# Designing a minibinder against a Spirochaetota nucleotidyl transferase domain

The surface covered by this binder combined a helix bearing exposed leucines and a phenylalanine, a neighbouring strand with acidic side chains, and the loops around them. It belonged to a polymerase nucleotidyl transferase domain-containing protein from Spirochaetota, and the sequence used may be a single domain of that protein.

Target: MDAFEKIRYNGIKIDKETITVIARKYGIKELSVFGSSIRDDFNENSDIDFLVVFDSSKEISLFDLLEIEQYFEDKLGRRVDLVEADGLVNPIRKKEILNTKMVLYVA

The starting design was a helical minibinder of 88 residues: MSKEEKEKRFEELVKYVSKRIRLAEDLPEEALPEIEALIRGKFVEAIEKGLPLEDAVEELAKELEIDEAVKVYLKRAQKDLEKLLAAQ

The two are predicted to dock like this:
């Protein structure tokens, strides 16, 4: 099952074009979903968890991350938690996320 | 950039860094207001007194009892705050 089909089952509706707009603006190399967004316990109170990898030539500020979060929140109508892969400092949590993520977008 | 816009961006930075620290330390969401207040207060004090933001980061790391691996979030916030203050 691809990632778009999986999250649509949980009521998360977003298309590749919407992702491509923001990905080109900020140089997103990869965008994935993880956590409750791809599990059966997802509900109306769950945040949508995105994992992002930026082009290594780009310097991304915290303000850029917040703008990207707001973009997705506006499109999806609920809270989004945008997490950088390079910002995962707990190795056990990092391994779990990388092993379970589902990719939505690759540049 | 207007004073109001800089203040809004500063608050956004404080909230984001606090969220990252809370999650890295596996603290409950109820800890956020205290973390935010400590971070906001220390950075505001440094800005108002013209003190190095690096010193504010070192003091915050001690007060929040975070190790070097988690301190990276404060150092990144320092860098972005310096850019915000230099804007215009």
């Amino acid at each position: 099952m691809d990632a778009f089909e999986k999250i649509r089952y949980n009521g998360i509706k977003i298309d590749k074009e919407t992702i491509t707009v923001i990905a080109r603006k900020y140089g997103i190399k990869e965008l994935s979903v993880f956590g409750s967004s791809i599990r059966d316990d997802f509900n109306e109170n769950s945040d949508i968890d995105f994992l992002v990898v930026f082009d290594s030539s780009k310097e991304i500020s915290l303000f850029d991350l917040l703008e990207i979060e707001q973009y997705f929140e506006d499109k999806l109508g609920r809270r989004v938690d945008l997490v950088e892969a390079d910002g995962l400092v707990n190795p056990i949590r990092k391994k779990e996320i990388l092993n379970t993520k589902m990719v939505l977008y690759v540049a | 950039m207007s004073k109001e816009e800089k203040e809004k961006r500063f608050e956004e930075l404080v909230k984001y860094v606090s969220k990252r620290i809370r999650l890295a330390e596996d603290l409950p969401e109820e800890a956020l207001p205290e973390i935010e207040a400590l971070i906001r207060g220390k950075f505001v004090e440094a800005i108002e007194k013209g003190l190095p933001l690096e010193d504010a980061v070192e003091e915050l790391a001690k007060e929040l009892e975070i190790d070097e691996a988690v301190k990276v979030y404060l150092k990144r916030a320092q860098k972005d705050l310096e850019k915000l203050l230099a804007a215009q």

Nothing here was measured in a laboratory; all structures and effects on binding were computational predictions. In each round, a script made one or more substitutions in the template, meaning the best design up to that point, and the variant was compared with it.

## Helix 1 and the target's hydrophobic patch

Round 1 made Glu12Ala, which was predicted to be harmless. On the binder's helix 1, Glu12 had only grazed the target's Leu66, and alanine did the same. Removing the charge and most of the side chain apparently cost little at such a marginal contact. The template kept its glutamate.

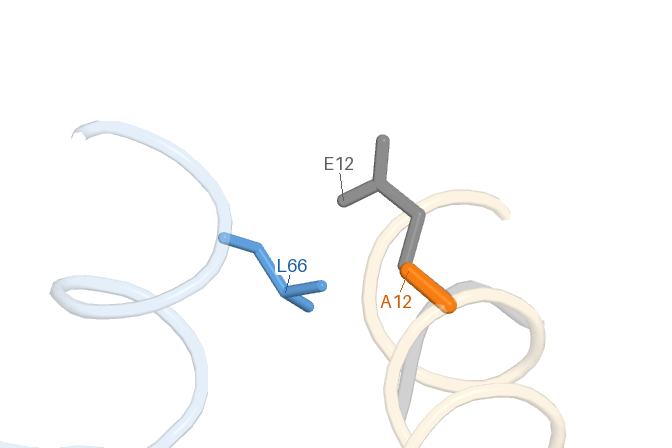
Glu12Ala beside the target's Leu66, with the old side chain in gray, the new one in orange and target residues in blue. Only one of the repeated predictions is pictured each time, with dashes for its possible hydrogen bonds; the text follows the consensus of the predictions, so the two can differ.

With Tyr16Arg + Lys79Met + Lys83Asp, round 2 gave a lower predicted affinity and was not kept. The binder's Tyr16 had covered the target's Leu62, Leu65 and Leu66; arginine retained only Leu66 of these, while pairing with the target's Glu69. On helix 4, replacing the lysines removed their salt bridges to the target's Glu59. Elsewhere, the binder's Arg20 and Tyr73 lost polar contacts, although Leu13 and Val17 reached the target's Leu62. Reduced hydrophobic cover and lost charge pairing were both plausible causes.

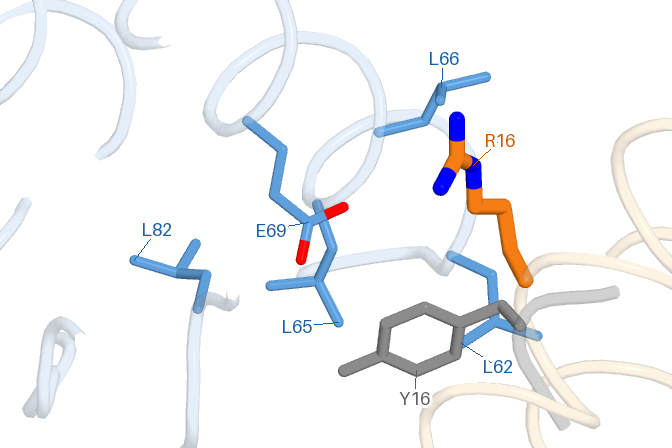
Tyr16Arg with the target's Leu62, Leu65, Leu66, Glu69 and Leu82.

## The binder's loops and helix 4

Round 3 introduced Asp26Glu + Asp67Asn, and the variant was expected to be a stronger binder. Neither loop aspartate had held a lasting contact with the target. Glu26, longer by a methylene group, formed a hydrogen bond to the target's Asn90, whereas Asn67 remained unengaged. The binder's Leu13 also settled against the target's Leu62. Extra reach at position 26 was an attractive explanation, though this round could not separate the substitutions. Both entered the template.

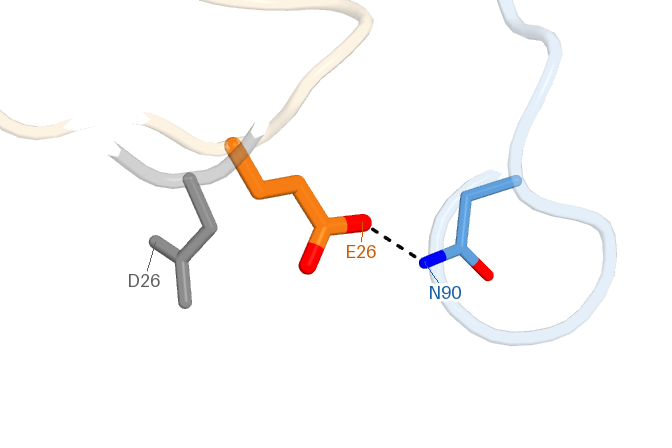
Asp26Glu and the target's Asn90.

Tyr73Ile + Ala77Phe + Lys79Gln, in round 4, left the design less likely to bind, by the model. All lay on helix 4. Isoleucine gave up the tyrosine's light contact with the target's Leu62 and Gly87, and phenylalanine merely brushed Leu62, as alanine had. Neutral glutamine lost the salt bridge to the target's Glu59, while the binder's Arg20 switched from the target's Asp81 to Glu84. The added aromatic bulk seemed to buy nothing to offset the losses, and the template stood.

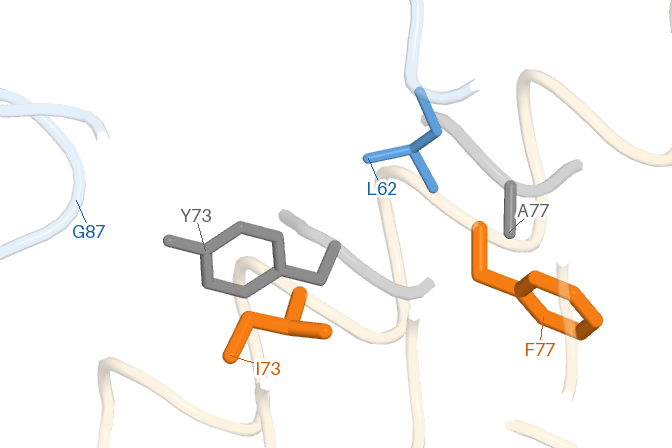
Tyr73Ile and Ala77Phe near the target's Leu62 and Gly87.

In round 5, Glu26Lys was predicted to be harmful. The hydrogen bond to the target's Asn90 disappeared, and lysine found no other partner. The binder's Leu13 and Asp80 also slipped off the target's Leu62 and Phe63, respectively. This lone substitution supported keeping Glu26, perhaps because a carboxylate can accept a hydrogen bond from asparagine and suits the nearby positive charge of the target's Arg93.

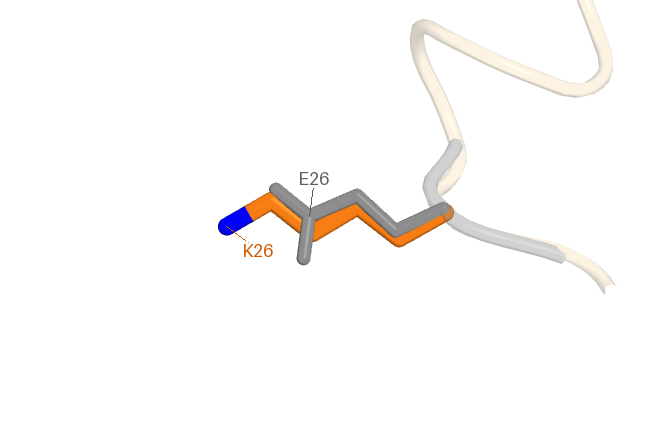
Glu26Lys, with the old binder laid onto the new pose and no target residue close enough to be drawn.

Round 6 combined Lys19Leu + Asp80Leu, and predicted affinity was far lower. On helix 1, Lys19 had formed a salt bridge with the target's Glu69. On helix 4, Asp80 had rested against the target's Ser61 and Phe63 and hydrogen-bonded to the backbone of Leu62. Leucine side chains can supply neither polar interaction. The rejected variant could not be placed reliably on the target, so its contacts were unknown and neither substitution could be singled out.

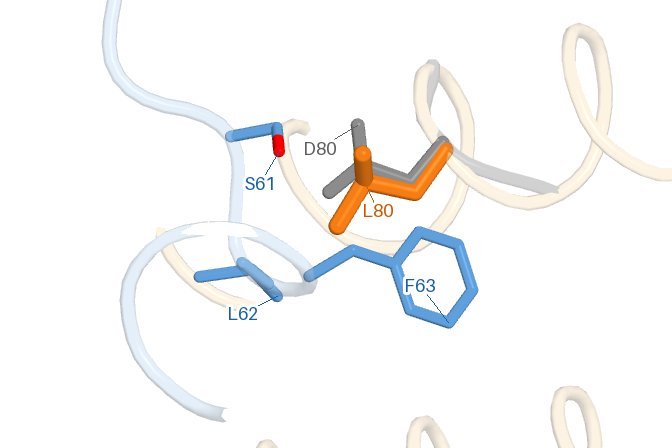
Asp80Leu, with the variant laid onto the earlier design's pose beside the target's Ser61, Leu62 and Phe63.

## Along helix 1 toward its adjoining loop

A weaker binder was expected from Leu23Met + Glu26His in round 7. Near the end of helix 1, methionine lay more fully against the target's Asp81 than leucine had. Histidine, however, lost the hydrogen bond to the target's Asn90, and the binder's Leu13 left the target's Leu62. The resemblance to round 5 suggested that losing Glu26 mattered, although methionine could also have contributed. Neither was retained.

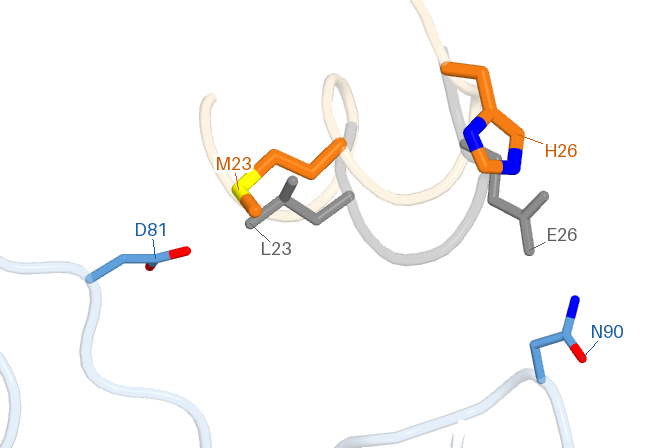
Leu23Met and Glu26His with the target's Asp81 and Asn90.

Round 8 tested Arg20Pro + Ala24Val + Val70Ala and left predicted affinity about the same. Proline abandoned Arg20's salt bridge to the target's Asp81 and its hydrogen bond to the Leu82 backbone. Val24 made firmer contact with the target's Val89, while Ala70 on helix 4 withdrew from it. The binder's Val17 also met the target's Leu62, and Tyr73 hydrogen-bonded to the target's Glu84. These gains may have balanced the losses, even with a proline, which usually disturbs a helix. The template was unchanged.

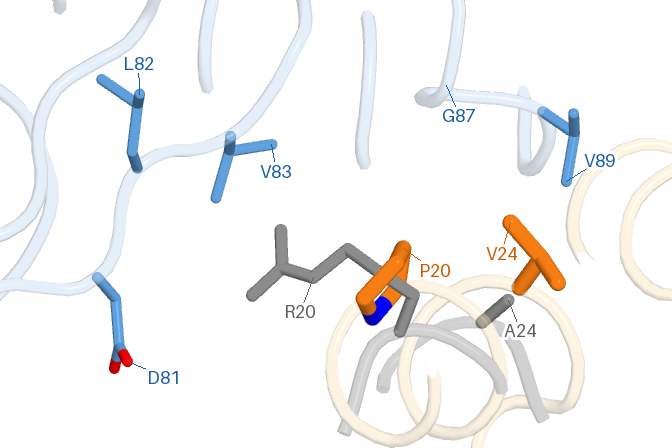
Arg20Pro and Ala24Val with the target's Asp81, Leu82, Val83, Gly87 and Val89.

Leu23Phe, the sole substitution of round 9, gave a much higher predicted affinity. Where leucine had skimmed the target's Asp81, phenylalanine nestled against the target's Phe34, Val83, Leu88 and Arg93, and its backbone hydrogen-bonded to Arg93. The binder's Glu26 also came to rest against that arginine. The broad, flat ring probably buried a largely hydrophobic surface that leucine had left unused. Phe23 joined the template.

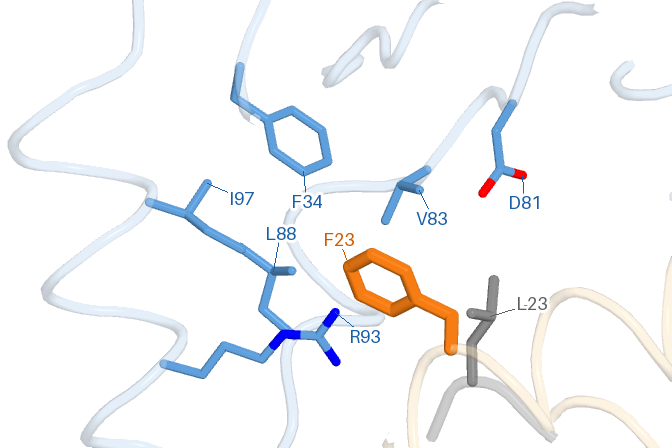
Leu23Phe among the target's Phe34, Asp81, Val83, Leu88, Arg93 and Ile97.

Round 10 brought Lys15Tyr + Tyr16Val + Phe23Leu, and the result was more likely to bind, by the model. Tyr15 lay against the target's Leu66, where lysine had made no lasting contact. Val16 kept the target's Leu62 and Leu66 but gave up Leu65, Glu69 and a hydrogen bond to the Leu82 backbone. Leu23 returned to the target's Asp81, surrendering the ring's contacts.

Around them, the binder's Val17, Lys19 and Tyr73 gained packing with the target's Leu62, Asp81 and Gly87, respectively, while Arg20 lost its salt bridge to Asp81. Since phenylalanine alone had been so favorable, the changes at 15 and 16 presumably drove the gain, perhaps by letting helix 1 sit differently. Their separate effects were unknown, and the whole set was carried forward.

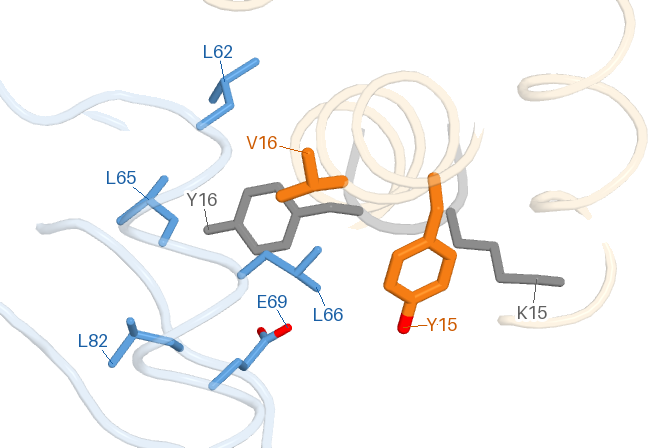
Tyr16Val and Lys15Tyr with the target's Leu62, Leu65, Leu66, Glu69 and Leu82.

## Helix 4 and the loop before it

For round 11, Ala69Leu + Arg76Tyr was predicted to be very harmful. The binder's position 69 touched the target's Val89 with either side chain. Tyr76 still lay against the target's Leu62, but lacked arginine's salt bridge to Glu84 and hydrogen bond to the Ile60 backbone. The binder's Asp80 also left the target's Ser61, and Glu29 approached the target's similarly charged Asp47. Losing arginine's polar network was the likelier cause, though crowding by leucine could not be excluded. The variant was dropped.

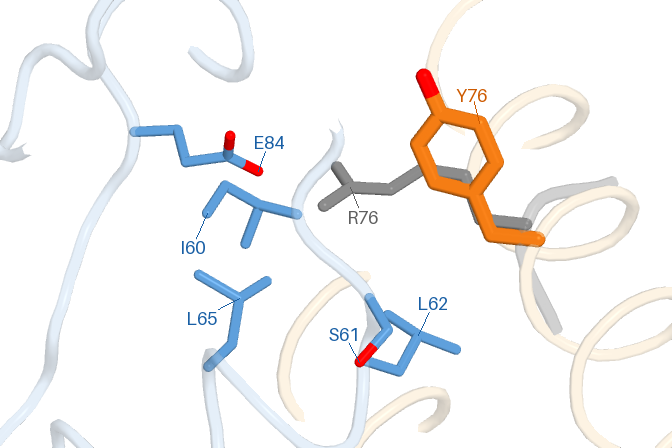
Arg76Tyr with the target's Ile60, Ser61, Leu62, Leu65 and Glu84.

Asn67Asp made no appreciable difference to predicted affinity in round 12. Neither residue in this binder loop engaged the target steadily. Because this reversed part of round 3, albeit in a later template, it strengthened the inference that Glu26 had provided that gain. Asn67 stayed.

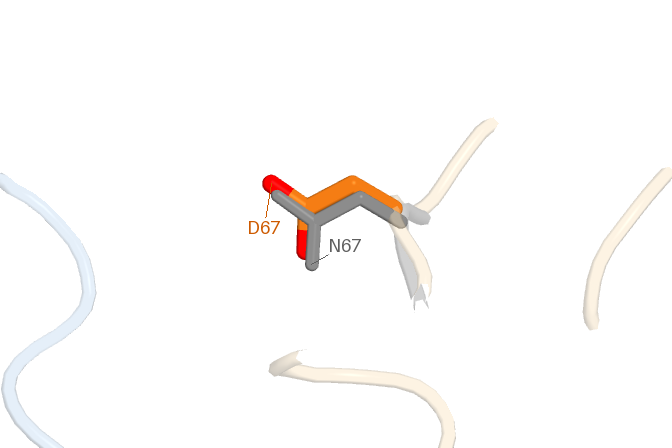
Asn67Asp, with no target residue near enough to be drawn.

## Helix 1 beside the target's strand

In round 13, Ala24Ser was predicted to be harmless. Alanine had lightly touched the target's Gly87 and Val89, and serine's hydroxyl added a hydrogen bond to the Gly87 backbone. The binder's Asn67 and Tyr73 gained packing, but its Arg22 drew close to the target's Arg79, a potentially repulsive pairing. A new hydrogen bond may yield little when it replaces bonds to water. The template retained alanine.

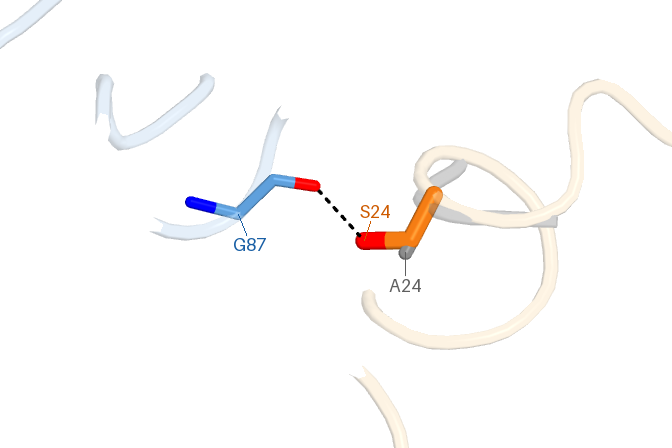
Ala24Ser beside the target's Gly87.

Round 14 made Leu23Val, and the design was expected to be a weaker binder. Valine lost leucine's packing against the target's Asp81, although its backbone hydrogen-bonded to the target's Arg93. Phe23 had made that bond too, so its benefit probably depended on the ring. Valine is shorter than leucine and less comfortable in a helix, and either property might explain the decline. Leu23 remained.

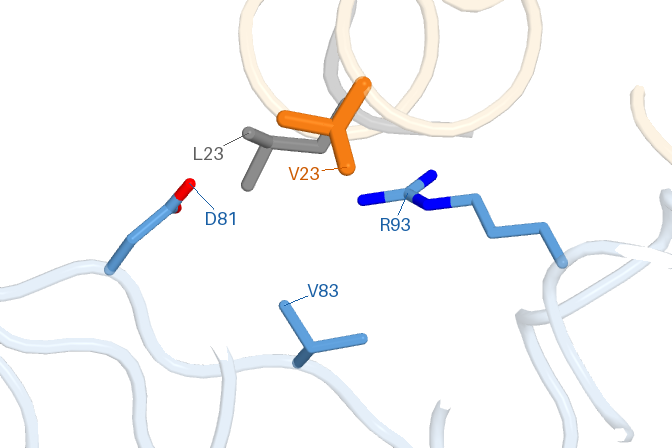
Leu23Val with the target's Asp81, Val83 and Arg93.

Predicted affinity was much lower with Lys19Met + Tyr73Phe in round 15. The binder's Lys19 had lain between the target's Glu69 and Asp81, forming salt bridges with them and a hydrogen bond to the Val80 backbone. Methionine, similar in length but uncharged, only grazed the target's Arg79 and Asp81. Phe73 stayed against the target's Gly87 but lacked the hydroxyl that had bonded to Glu84. Shape alone seemed insufficient beside these acidic groups, though the losses were not separated. Neither substitution was kept.

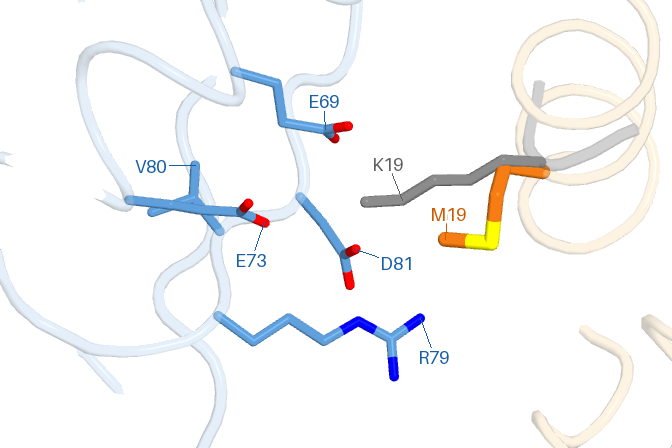
Lys19Met with the target's Glu69, Glu73, Arg79, Val80 and Asp81.

## Charged residues around the interface

Round 16 applied Arg9Gln + Val17Ile + Lys79Arg, leaving the design less likely to bind, by the model. On helix 1, Gln9 still met the target's Phe63 and Ile17 still met Leu62. On helix 4, the new arginine preserved the salt bridge to the target's Glu59. The contacts did not explain the decline, and the template stood.

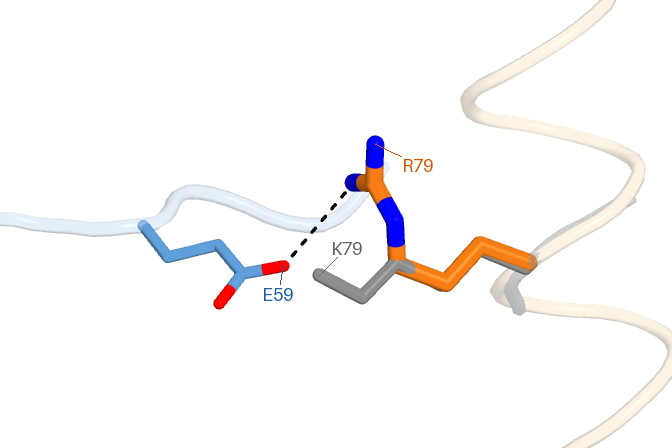
The binder's Lys79Arg and the target's Glu59.

From Lys19Pro + Glu26Lys, in round 17, a far weaker binder was expected. Proline lost all of Lys19's contacts with the target's Glu69, Val80 and Asp81, and may have distorted helix 1. Lys26 only brushed the target's Asn90, losing the hydrogen bond and the contact with Arg93. The binder's Leu23, Glu29 and Val70 also lost their partners. Glu26Lys had been unfavorable alone, but the greater drop here suggested an added cost at position 19. The pair was discarded.

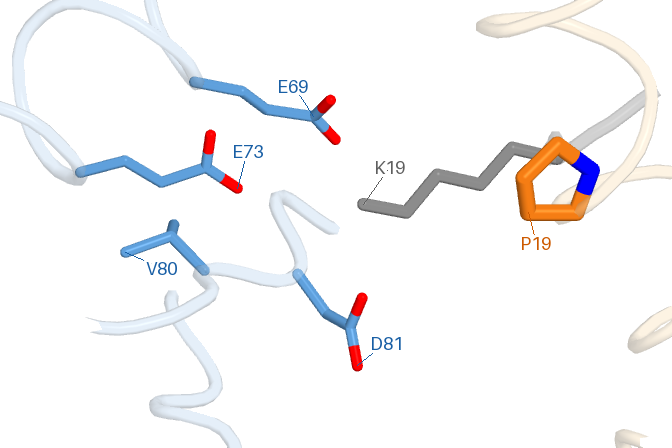
Lys19Pro with the target's Glu69, Glu73, Val80 and Asp81.

Round 18 made Glu29Gln, with predicted affinity essentially unchanged. On helix 2, the salt bridge to the target's Arg79 dwindled to a glancing contact, while the binder's Glu26 gained one with the target's Arg93. The original pair may have contributed little, or the new one may have compensated. The template kept Glu29.

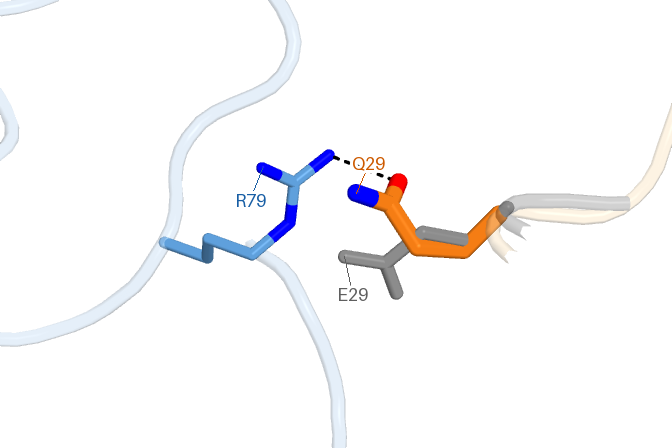
Glu29Gln beside the target's Arg79.

## The complex as a whole

The best design was the template from round 10, differing from the start by Lys15Tyr + Tyr16Val + Asp26Glu + Asp67Asn. Its predicted affinity was much higher than the starting design's, and its interface was modelled with confidence.

Final design: MSKEEKEKRFEELVYVVSKRIRLAEELPEEALPEIEALIRGKFVEAIEKGLPLEDAVEELAKELEINEAVKVYLKRAQKDLEKLLAAQ

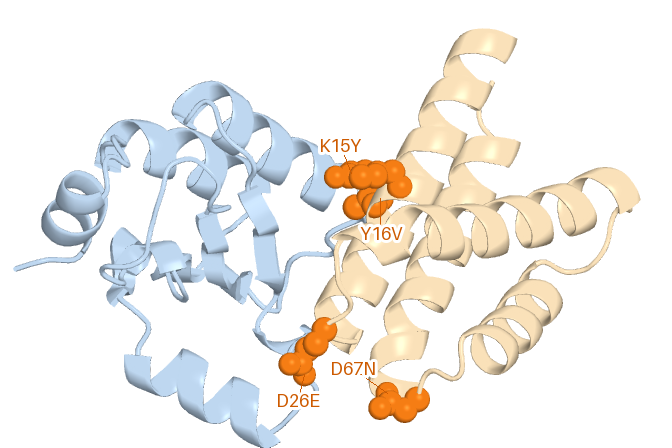
The final complex, with the target in pale blue, the binder in pale orange and side chains that differ from the start as orange spheres.

## What this target wants from a binder

The predictions favored nonpolar cover for the target's Leu62, Phe63 and Leu66, supplied largely by the binder's Leu13, Tyr15, Val16 and Val17. At binder position 23, phenylalanine beat leucine in an earlier template, and leucine beat valine in a later one. Phe23 was never tried together with Tyr15 and Val16.

Around that patch, the predictions favored well-placed polar groups: the binder's Lys19 between the target's Glu69 and Asp81, Glu26 beside Asn90 and Arg93, and, on helix 4, Tyr73 and Arg76 toward Glu84, Asp80 against the Leu62 backbone, and Lys79 near Glu59. Of these, only Glu26 was tested alone. Binder positions 12, 24, 29 and 67 tolerated the single substitutions tried.

The predictions argued against reversing the charge at binder position 26, shortening position 23 to valine, or stripping the charge from positions 19, 76 and 80. Every variant that removed one of those last three charges was expected to bind far more weakly, although each carried another substitution as well.